# Nanobody design against a DUF4332 domain-containing protein

The target is a DUF4332 domain-containing protein from Candidatus Lokiarchaeota archaeon.

Target sequence, possibly a single domain of the protein: MEIIKYLGDLLAEKLDIKPAAARGLLKLGIMDRFGPFKVLNQLNFNDYKEVIQHEVKNRLELLEISNIEAIIEWLINSLVENQSIITLGEV

Starting nanobody, numbered sequentially along its chain: QVQLVESGGGSVQAGGSLRLSCAASGVIDDILSMGWFRQAPGKQREFVAAIILAGGRTYYADSVKGRFTITRDNAKNTMYLQMDSLKPEDTAVYYCNADEPDSYSEEDQYWGQGTQVTVSS

Modelled complex:
């Protein structure tokens, strides 16, 4: 399972939006930081953490989502608990 | 499914200009980004330019910055690559591509058939 799919599906539930829309938000955050052609399986834990804390947060702010800080903290905790999905490829 | 159709390729002398088009059709509502890659004979395919549809941010390979401009017409679902000051090393087949939320690798993205650009000295 791709970490983006896992976190996106959780985010979709949290925001009450379609899973594809939430996964799209996460990919847009990655594209905002690294450009549209970064190979996703080369991203490490810190890369995902930085994207969530900054680029995804910015995207949520543009969408006027409430409780952004709680959502970001929850995503980071989910990333930490599931970082083995990332480390099967790299750390 | 998304279908991508390139057009606008051709032959031009060095210093000339061409404008490539990439029309997207099908289930296109979720496209996140569109871009151009190129491949010369015997070389690996290389990135040229991209545009992120939400916000319109653009990206360019160093070799084309200042000479190429990527734009998109949202009403026509068409992306353009304006290529100015063309050089012989720009000779390649140019491919349009598109990325969506459920594409997790390059092979999962959508690709056009390619259009030939030939720049003679």
């Amino acid at each position: 399972m791709e970490i983006i799919k896992y976190l996106g599906d959780l985010l979709a539930e949290k925001l009450d939006i379609k899973p594809a829309a939430a996964r799209g938000l996460l990919k847009l955050g990655i594209m905002d930081r690294f450009g549209p052609f970064k190979v996703l399986n080369q991203l490490n834990f810190n890369d995902y953490k930085e994207v969530i804390q900054h680029e995804v947060k910015n995207r949520l702010e543009l969408l006027e989502i409430s409780n952004i800080e709680a959502i970001i903290e929850w995503l980071i905790n989910s990333l930490v608990e599931n970082q083995s999905i990332i480390t099967l490829g790299e750390v | 499914q998304v279908q991508l159709v390139e057009s606008g390729g051709g032959s031009v002398q060095a210093g000339g200009s061409l404008r490539l088009s990439c029309a997207a059709s099908g289930v296109i509502d979720d496209i996140l980004s569109m871009g151009w890659f190129r491949q010369a004979p015997g070389k690996q395919r290389e990135f040229v330019a991209a545009i992120i549809l939400a916000g319109g941010r653009t990206y360019y390979a160093d070799s084309v910055k200042g000479r190429f401009t990527i734009t998109r017409d949202n009403a026509k679902n068409t992306m353009y690559l304006q290529m100015d000051s063309l050089k012989p090393e720009d000779t390649a087949v140019y491919y349009c591509n598109a990325d969506e939320p459920d594409s997790y690798s390059e092979e999962d993205q959508y690709w056009g058939q390619g259009t030939q650009v030939t720049v003679s000295s």

All structures and effects here are computed rather than measured, with each outcome drawn from comparing the scores of predicted interfaces.

## CDR2 beside target D32 and R59

Round 1 changes R to E at position 57, in CDR2, and the score is about level with that of the parent, the best design so far. Binder R57 hydrogen bonds to the backbone of target D32. E57 instead forms a salt bridge with target R59, but also brings its negative charge near D32. Elsewhere, binder A54 and Y59 lose hydrogen bonds, and binder D99 stops packing against target M31. Gains and losses may cancel, and R57 stays.

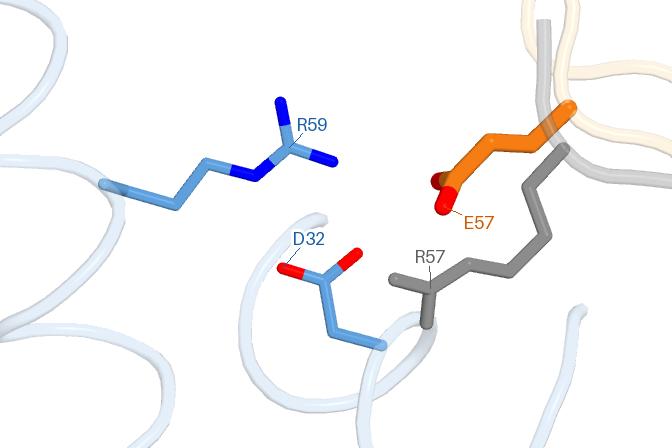
R to E at position 57 beside target D32 and R59, with the old side chain gray, the new one orange and target residues blue. The close-ups each come from a single predicted structure, whose polar contacts are dashed; the discussion ignores those that don't recur across predictions.

## The patch around target M31 and F37

Round 2 changes S to A at position 33, in CDR1, and the variant is superior by the score. Serine rests against target M31, whereas alanine touches both M31 and target F37. Binder D99 and Q109 also gain contact with that ring, and binder I52 reaches target P36, although binder F47 leaves the ring and A54 loses its hydrogen bond to target R59. Removing a hydroxyl probably suits this nonpolar patch, since burying a polar group without a partner is costly. The variant becomes the parent.

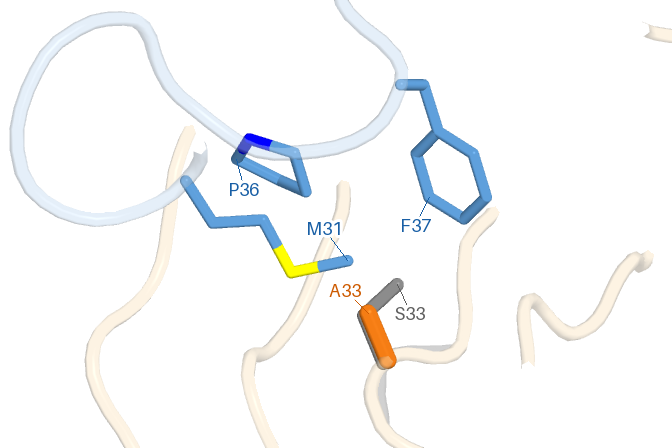
S to A at position 33, with target M31, P36 and F37.

Round 3 changes Q to L at position 109, in CDR3, which proves superior by the score. Both side chains lie against target F37, and the only other difference is that binder A33 loses contact with it. The gain plausibly comes from offering the aromatic ring a hydrocarbon surface in place of a polar amide. L109 is carried forward.

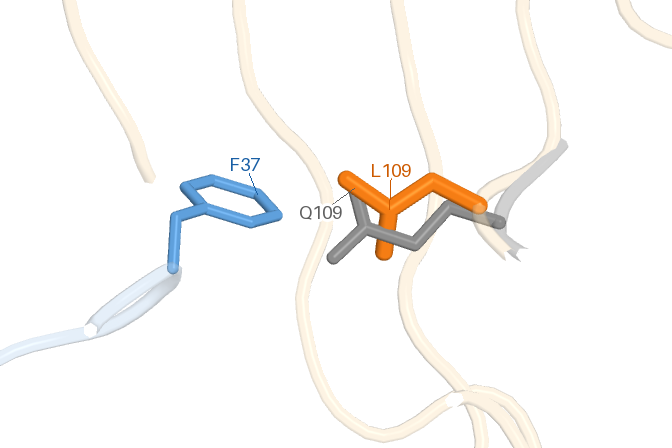
Q to L at position 109, with target F37.

## CDR1 and CDR3 around target K27

Round 4 combines L to N at position 32, in CDR1, with Y to N at position 104, in CDR3. By the score, the pair is far inferior. In the parent, L32 sits on a target helix among G24, K27, L28 and M31, while Y104 lies against the target's N-terminal residues. The variant cannot be placed on the target with confidence. Small polar amides probably replace these packing surfaces poorly, but this round cannot divide the blame. Both edits are dropped.

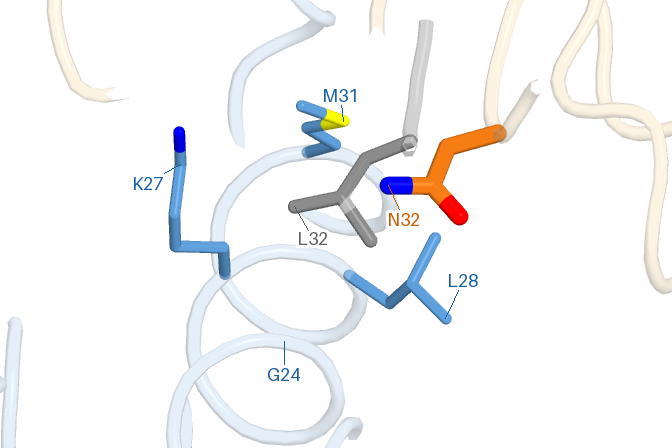
L to N at position 32, with target G24, K27, L28 and M31.

Round 5 changes E to T at position 100, in CDR3, and the score rates it superior. Before and after, the residue makes a backbone hydrogen bond to target K27, so the contacts do not explain the gain. T100 joins the parent.

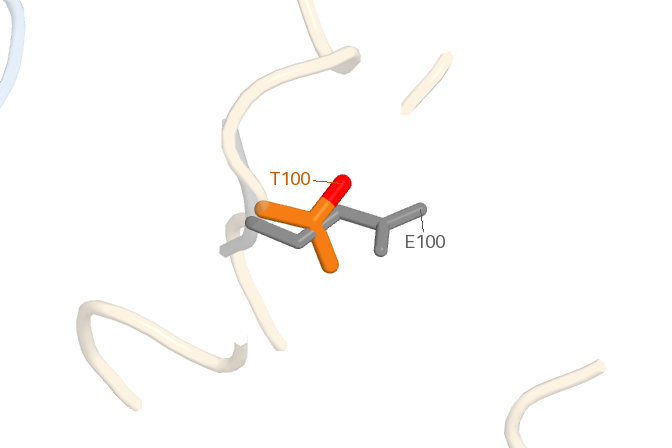
E to T at position 100, with no target residue near enough to draw.

Round 6 makes two CDR3 edits, S to L at position 103 and E to G at position 106, and the result is superior by the score. Position 103 keeps its backbone hydrogen bond to target K27, and position 106 has no lasting target contact in either form. The differences lie elsewhere: binder P101 gains a backbone hydrogen bond to target R23 as binder D102 loses its salt bridge there, binder A33 regains target F37, and binder A54 meets target L28. The loop may settle differently, though neither edit can be credited alone. Both are kept.

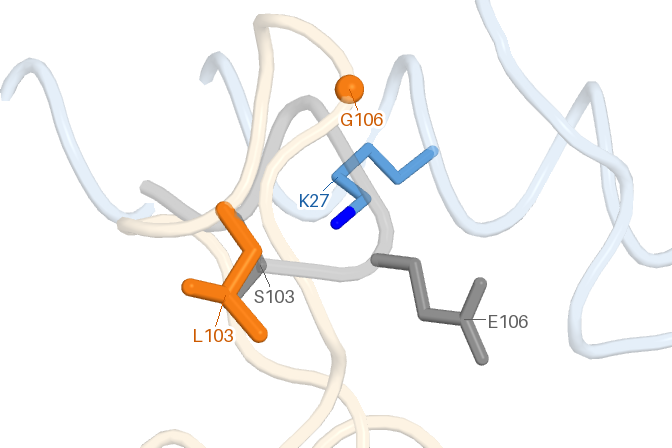
S to L at position 103 and E to G at position 106, with target K27.

## The target's G35–F37 loop and A20–G24 helical turn

Round 7 changes G to L at position 35, in the binder's CDR1, giving a design far inferior by the score. The glycine only grazes target F37, and with leucine no reliable complex is predicted. A likely reading is that a bulky side chain has no room here, either against the target or within the nanobody. The glycine stays.

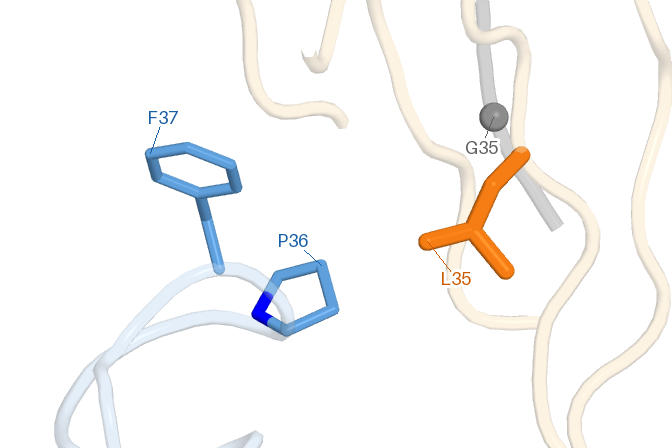
G to L at binder position 35, with target P36 and F37.

Round 8 changes Y to F at position 59, in CDR2, and the score hardly moves. Either ring lies against target G35 and P36, and in the variant binder R57 recovers a hydrogen bond to the backbone of target D32. The tyrosine hydroxyl appears dispensable in this parent, but removing it brings no advantage, so Y59 remains.

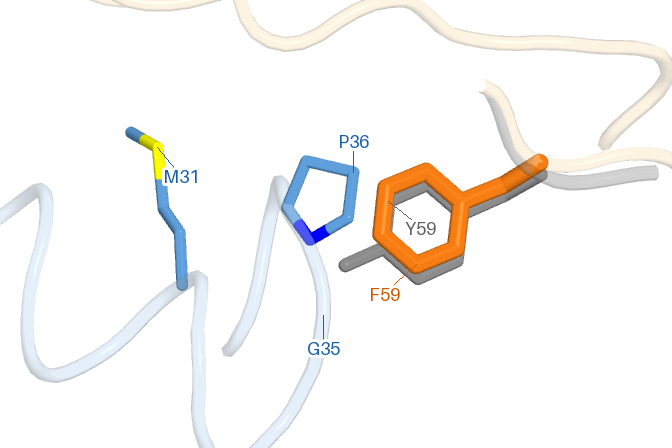
Y to F at position 59, with target M31, G35 and P36.

Round 9 changes P to D at position 101, in CDR3. The score marks it as far inferior. Binder P101 fits against target A20, R23 and G24 and hydrogen bonds to R23 through its backbone, while the variant has no dependable placement. Aspartate might seem a natural partner for arginine, but it gives up proline's nonpolar ring and backbone restraint, either of which may matter more. The edit is discarded.

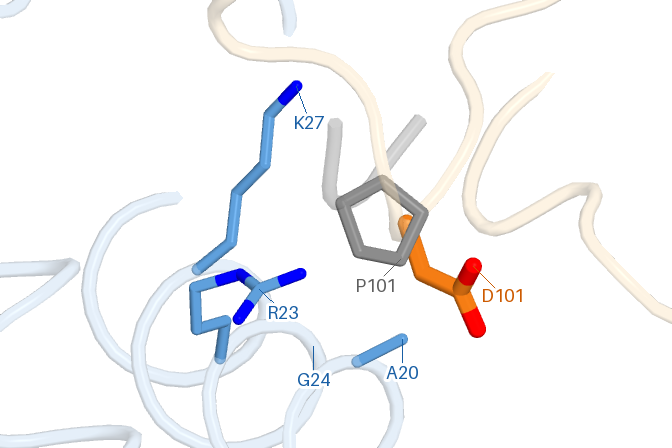
P to D at position 101, with target A20, R23, G24 and K27.

Round 10 changes Y to V at position 59 and roughly ties with the parent. Where tyrosine covers target G35 and P36, the shorter valine only brushes P36. This suggests that the ring's packing contributes little, however convincing it looks in the model. The parent is unchanged.

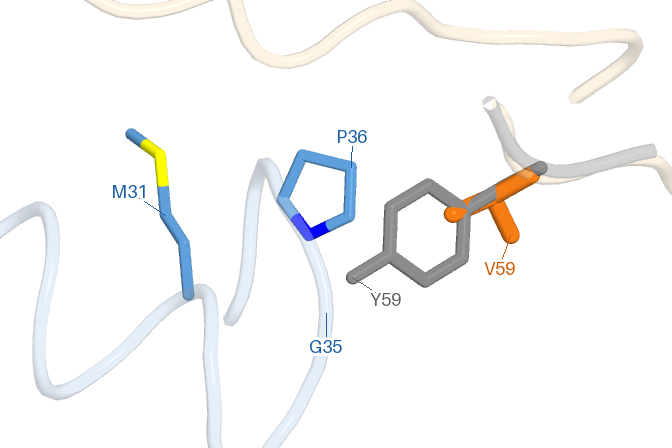
Y to V at position 59, with target M31, G35 and P36.

Round 11 changes D to G at position 102, in CDR3, and is far inferior by the score. The aspartate makes only glancing contact with target R23, while glycine forms a backbone hydrogen bond to it. Binder R57 also gains a hydrogen bond to target D32, and binder D108 a salt bridge with target K27. However, binder A33, A54 and P101 lose their packing against target F37, L28 and G24, respectively. Glycine may loosen the loop and shift the fit in a way that new polar contacts cannot repay. D102 stays.

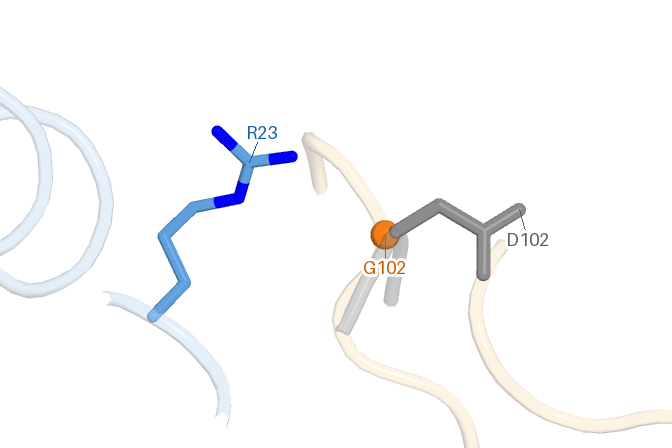
D to G at position 102, with target R23.

## The target surface from G24 to F37

Round 12 pairs I to F at position 52, in CDR2, with N to F at position 97, in CDR3. Together they are far inferior by the score. In the parent, I52 touches target M31 and P36, and N97 touches target F37. The prediction finds no trustworthy arrangement for the variant. The added rings may overfill a closely packed region, although either edit could be responsible alone. Neither is kept.

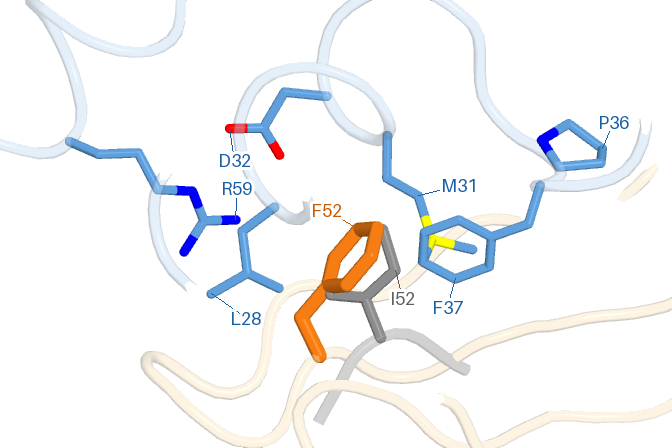
I to F at position 52, with target L28, M31, D32, P36, F37 and R59.

Round 13 changes L to P at position 32, with a far inferior score. Leucine spans target G24, K27, L28 and M31, whereas the proline variant's position on the target is uncertain. Proline is nonpolar too, but it lacks leucine's reach and restricts the backbone, so it may both empty the site and distort CDR1. L32 is retained.

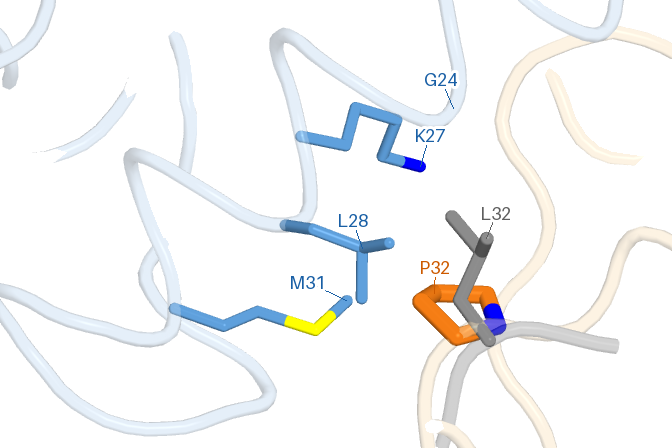
L to P at position 32, with the variant laid onto the parent's pose beside target G24, K27, L28 and M31.

Round 14 changes M to Y at position 34, in CDR1, and is neither superior nor inferior to any clear degree. Both residues merely skim target F37. The side chain probably plays little part in the interface, and the parent keeps M34.

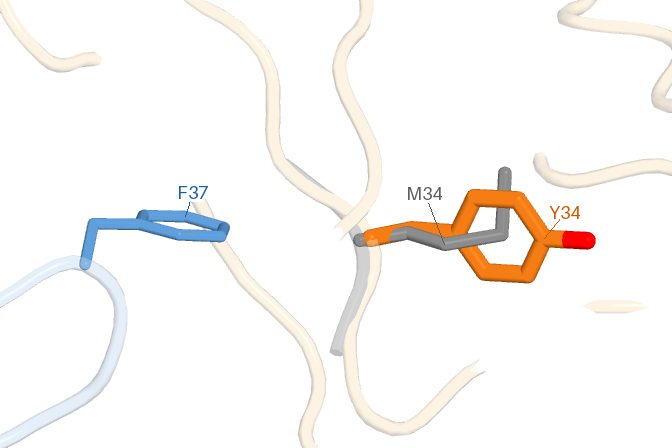
M to Y at position 34, with target F37.

Round 15 combines R to K at position 57 with Y to V at position 59, and the score is essentially unchanged. Arginine's faint contact with target D32 disappears with lysine. Valine rests against target P36 but loses target G35. Together with the earlier single edits, this suggests that these two CDR2 positions are tolerant. The pair is not carried forward.

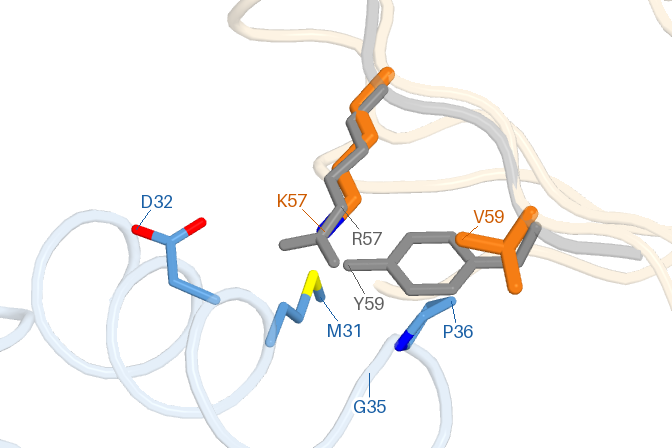
R to K at position 57 and Y to V at position 59, with target M31, D32, G35 and P36.

## The helix face around target G24

Round 16 changes P to L at position 101, and by the score it is far inferior. Proline sits snugly against target A20, R23 and G24, but leucine hardly meets them. Contacts shift elsewhere too. Binder A33 moves from target F37 to P36, binder D99 hydrogen bonds to the backbone of target F37, and binder L103 reaches target R23. Meanwhile, binder L32 loses target G24 and binder F47 loses target F37. Since both a charged and a nonpolar replacement do badly, proline's compact shape or rigidity is probably what counts. P101 stays.

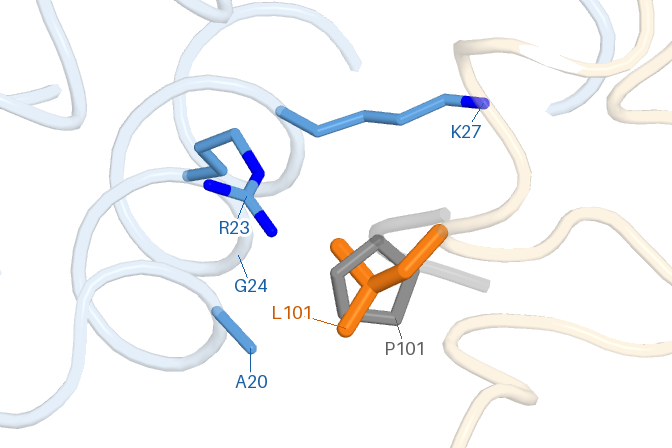
P to L at position 101, with target A20, R23, G24 and K27.

Round 17 changes T to D at position 100 and scores on a par with the parent. The backbone hydrogen bond to target K27 persists, and binder D102 regains its salt bridge with target R23. Because aspartate is tolerated, the earlier gain from replacing glutamate is hard to attribute simply to removing a negative charge. T100 remains.

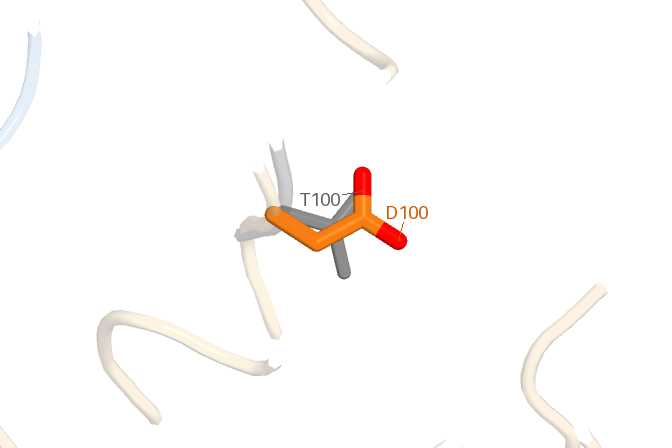
T to D at position 100, with no target residue near enough to draw.

Round 18 changes L to Q at position 32, and the design comes out far inferior by the score. Glutamine still touches target G24, L28 and M31 and adds a hydrogen bond to the G24 backbone, but it loses target K27. Binder F47 also parts from target F37, and binder P101 from target A20. The hydrogen bond apparently cannot make up for leucine's nonpolar fit, and the edit is dropped.

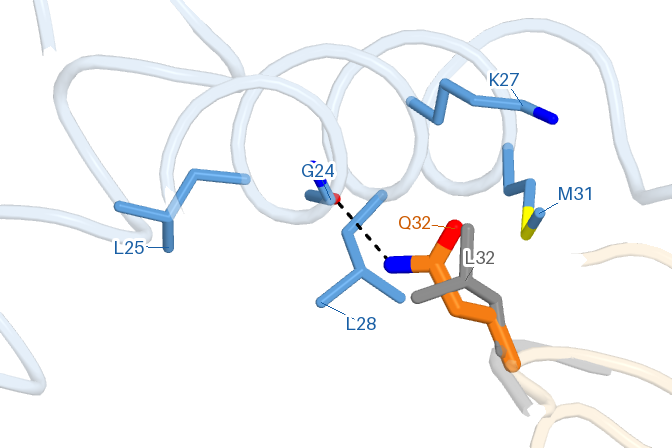
L to Q at position 32, with target G24, L25, K27, L28 and M31.

## The whole interface

The best design is the parent formed in round 6. It carries S to A at position 33, E to T at position 100, S to L at position 103, E to G at position 106 and Q to L at position 109. It is far superior to the start by the score, and its interface is predicted with confidence.

Final sequence: QVQLVESGGGSVQAGGSLRLSCAASGVIDDILAMGWFRQAPGKQREFVAAIILAGGRTYYADSVKGRFTITRDNAKNTMYLQMDSLKPEDTAVYYCNADTPDLYSGEDLYWGQGTQVTVSS

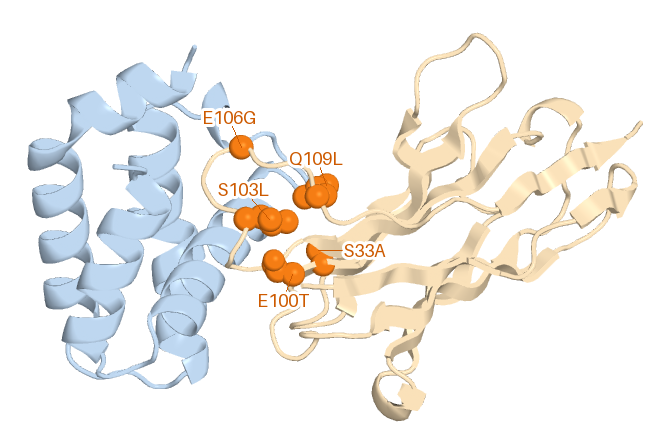
The final complex, with the target pale blue, the binder pale orange and the side chains that differ from the start as orange spheres.

Against the target's helix, the predictions favor closely fitting nonpolar side chains: leucine at binder position 32, reaching from target G24 to M31, and proline at 101, against target A20, R23 and G24. Every replacement tried at either position is far inferior. Around target M31 and F37, they favor a small alanine at binder position 33 and a leucine at 109 over the original polar residues.

In the favored model, target K27 is held by a salt bridge from binder D99 and by the backbone at binder positions 100 and 103. Threonine or aspartate serves at 100, while L103 and G106 are supported only as a pair. Binder positions 34, 57 and 59 accept the replacements tried without benefit.

The predictions argue against polar residues or proline at binder position 32, replacing P101, glycine at 102, bulk at 35, and phenylalanines at 52 and 97 together. Overall, they favor preserving the nonpolar fit over adding hydrogen bonds or salt bridges at its expense.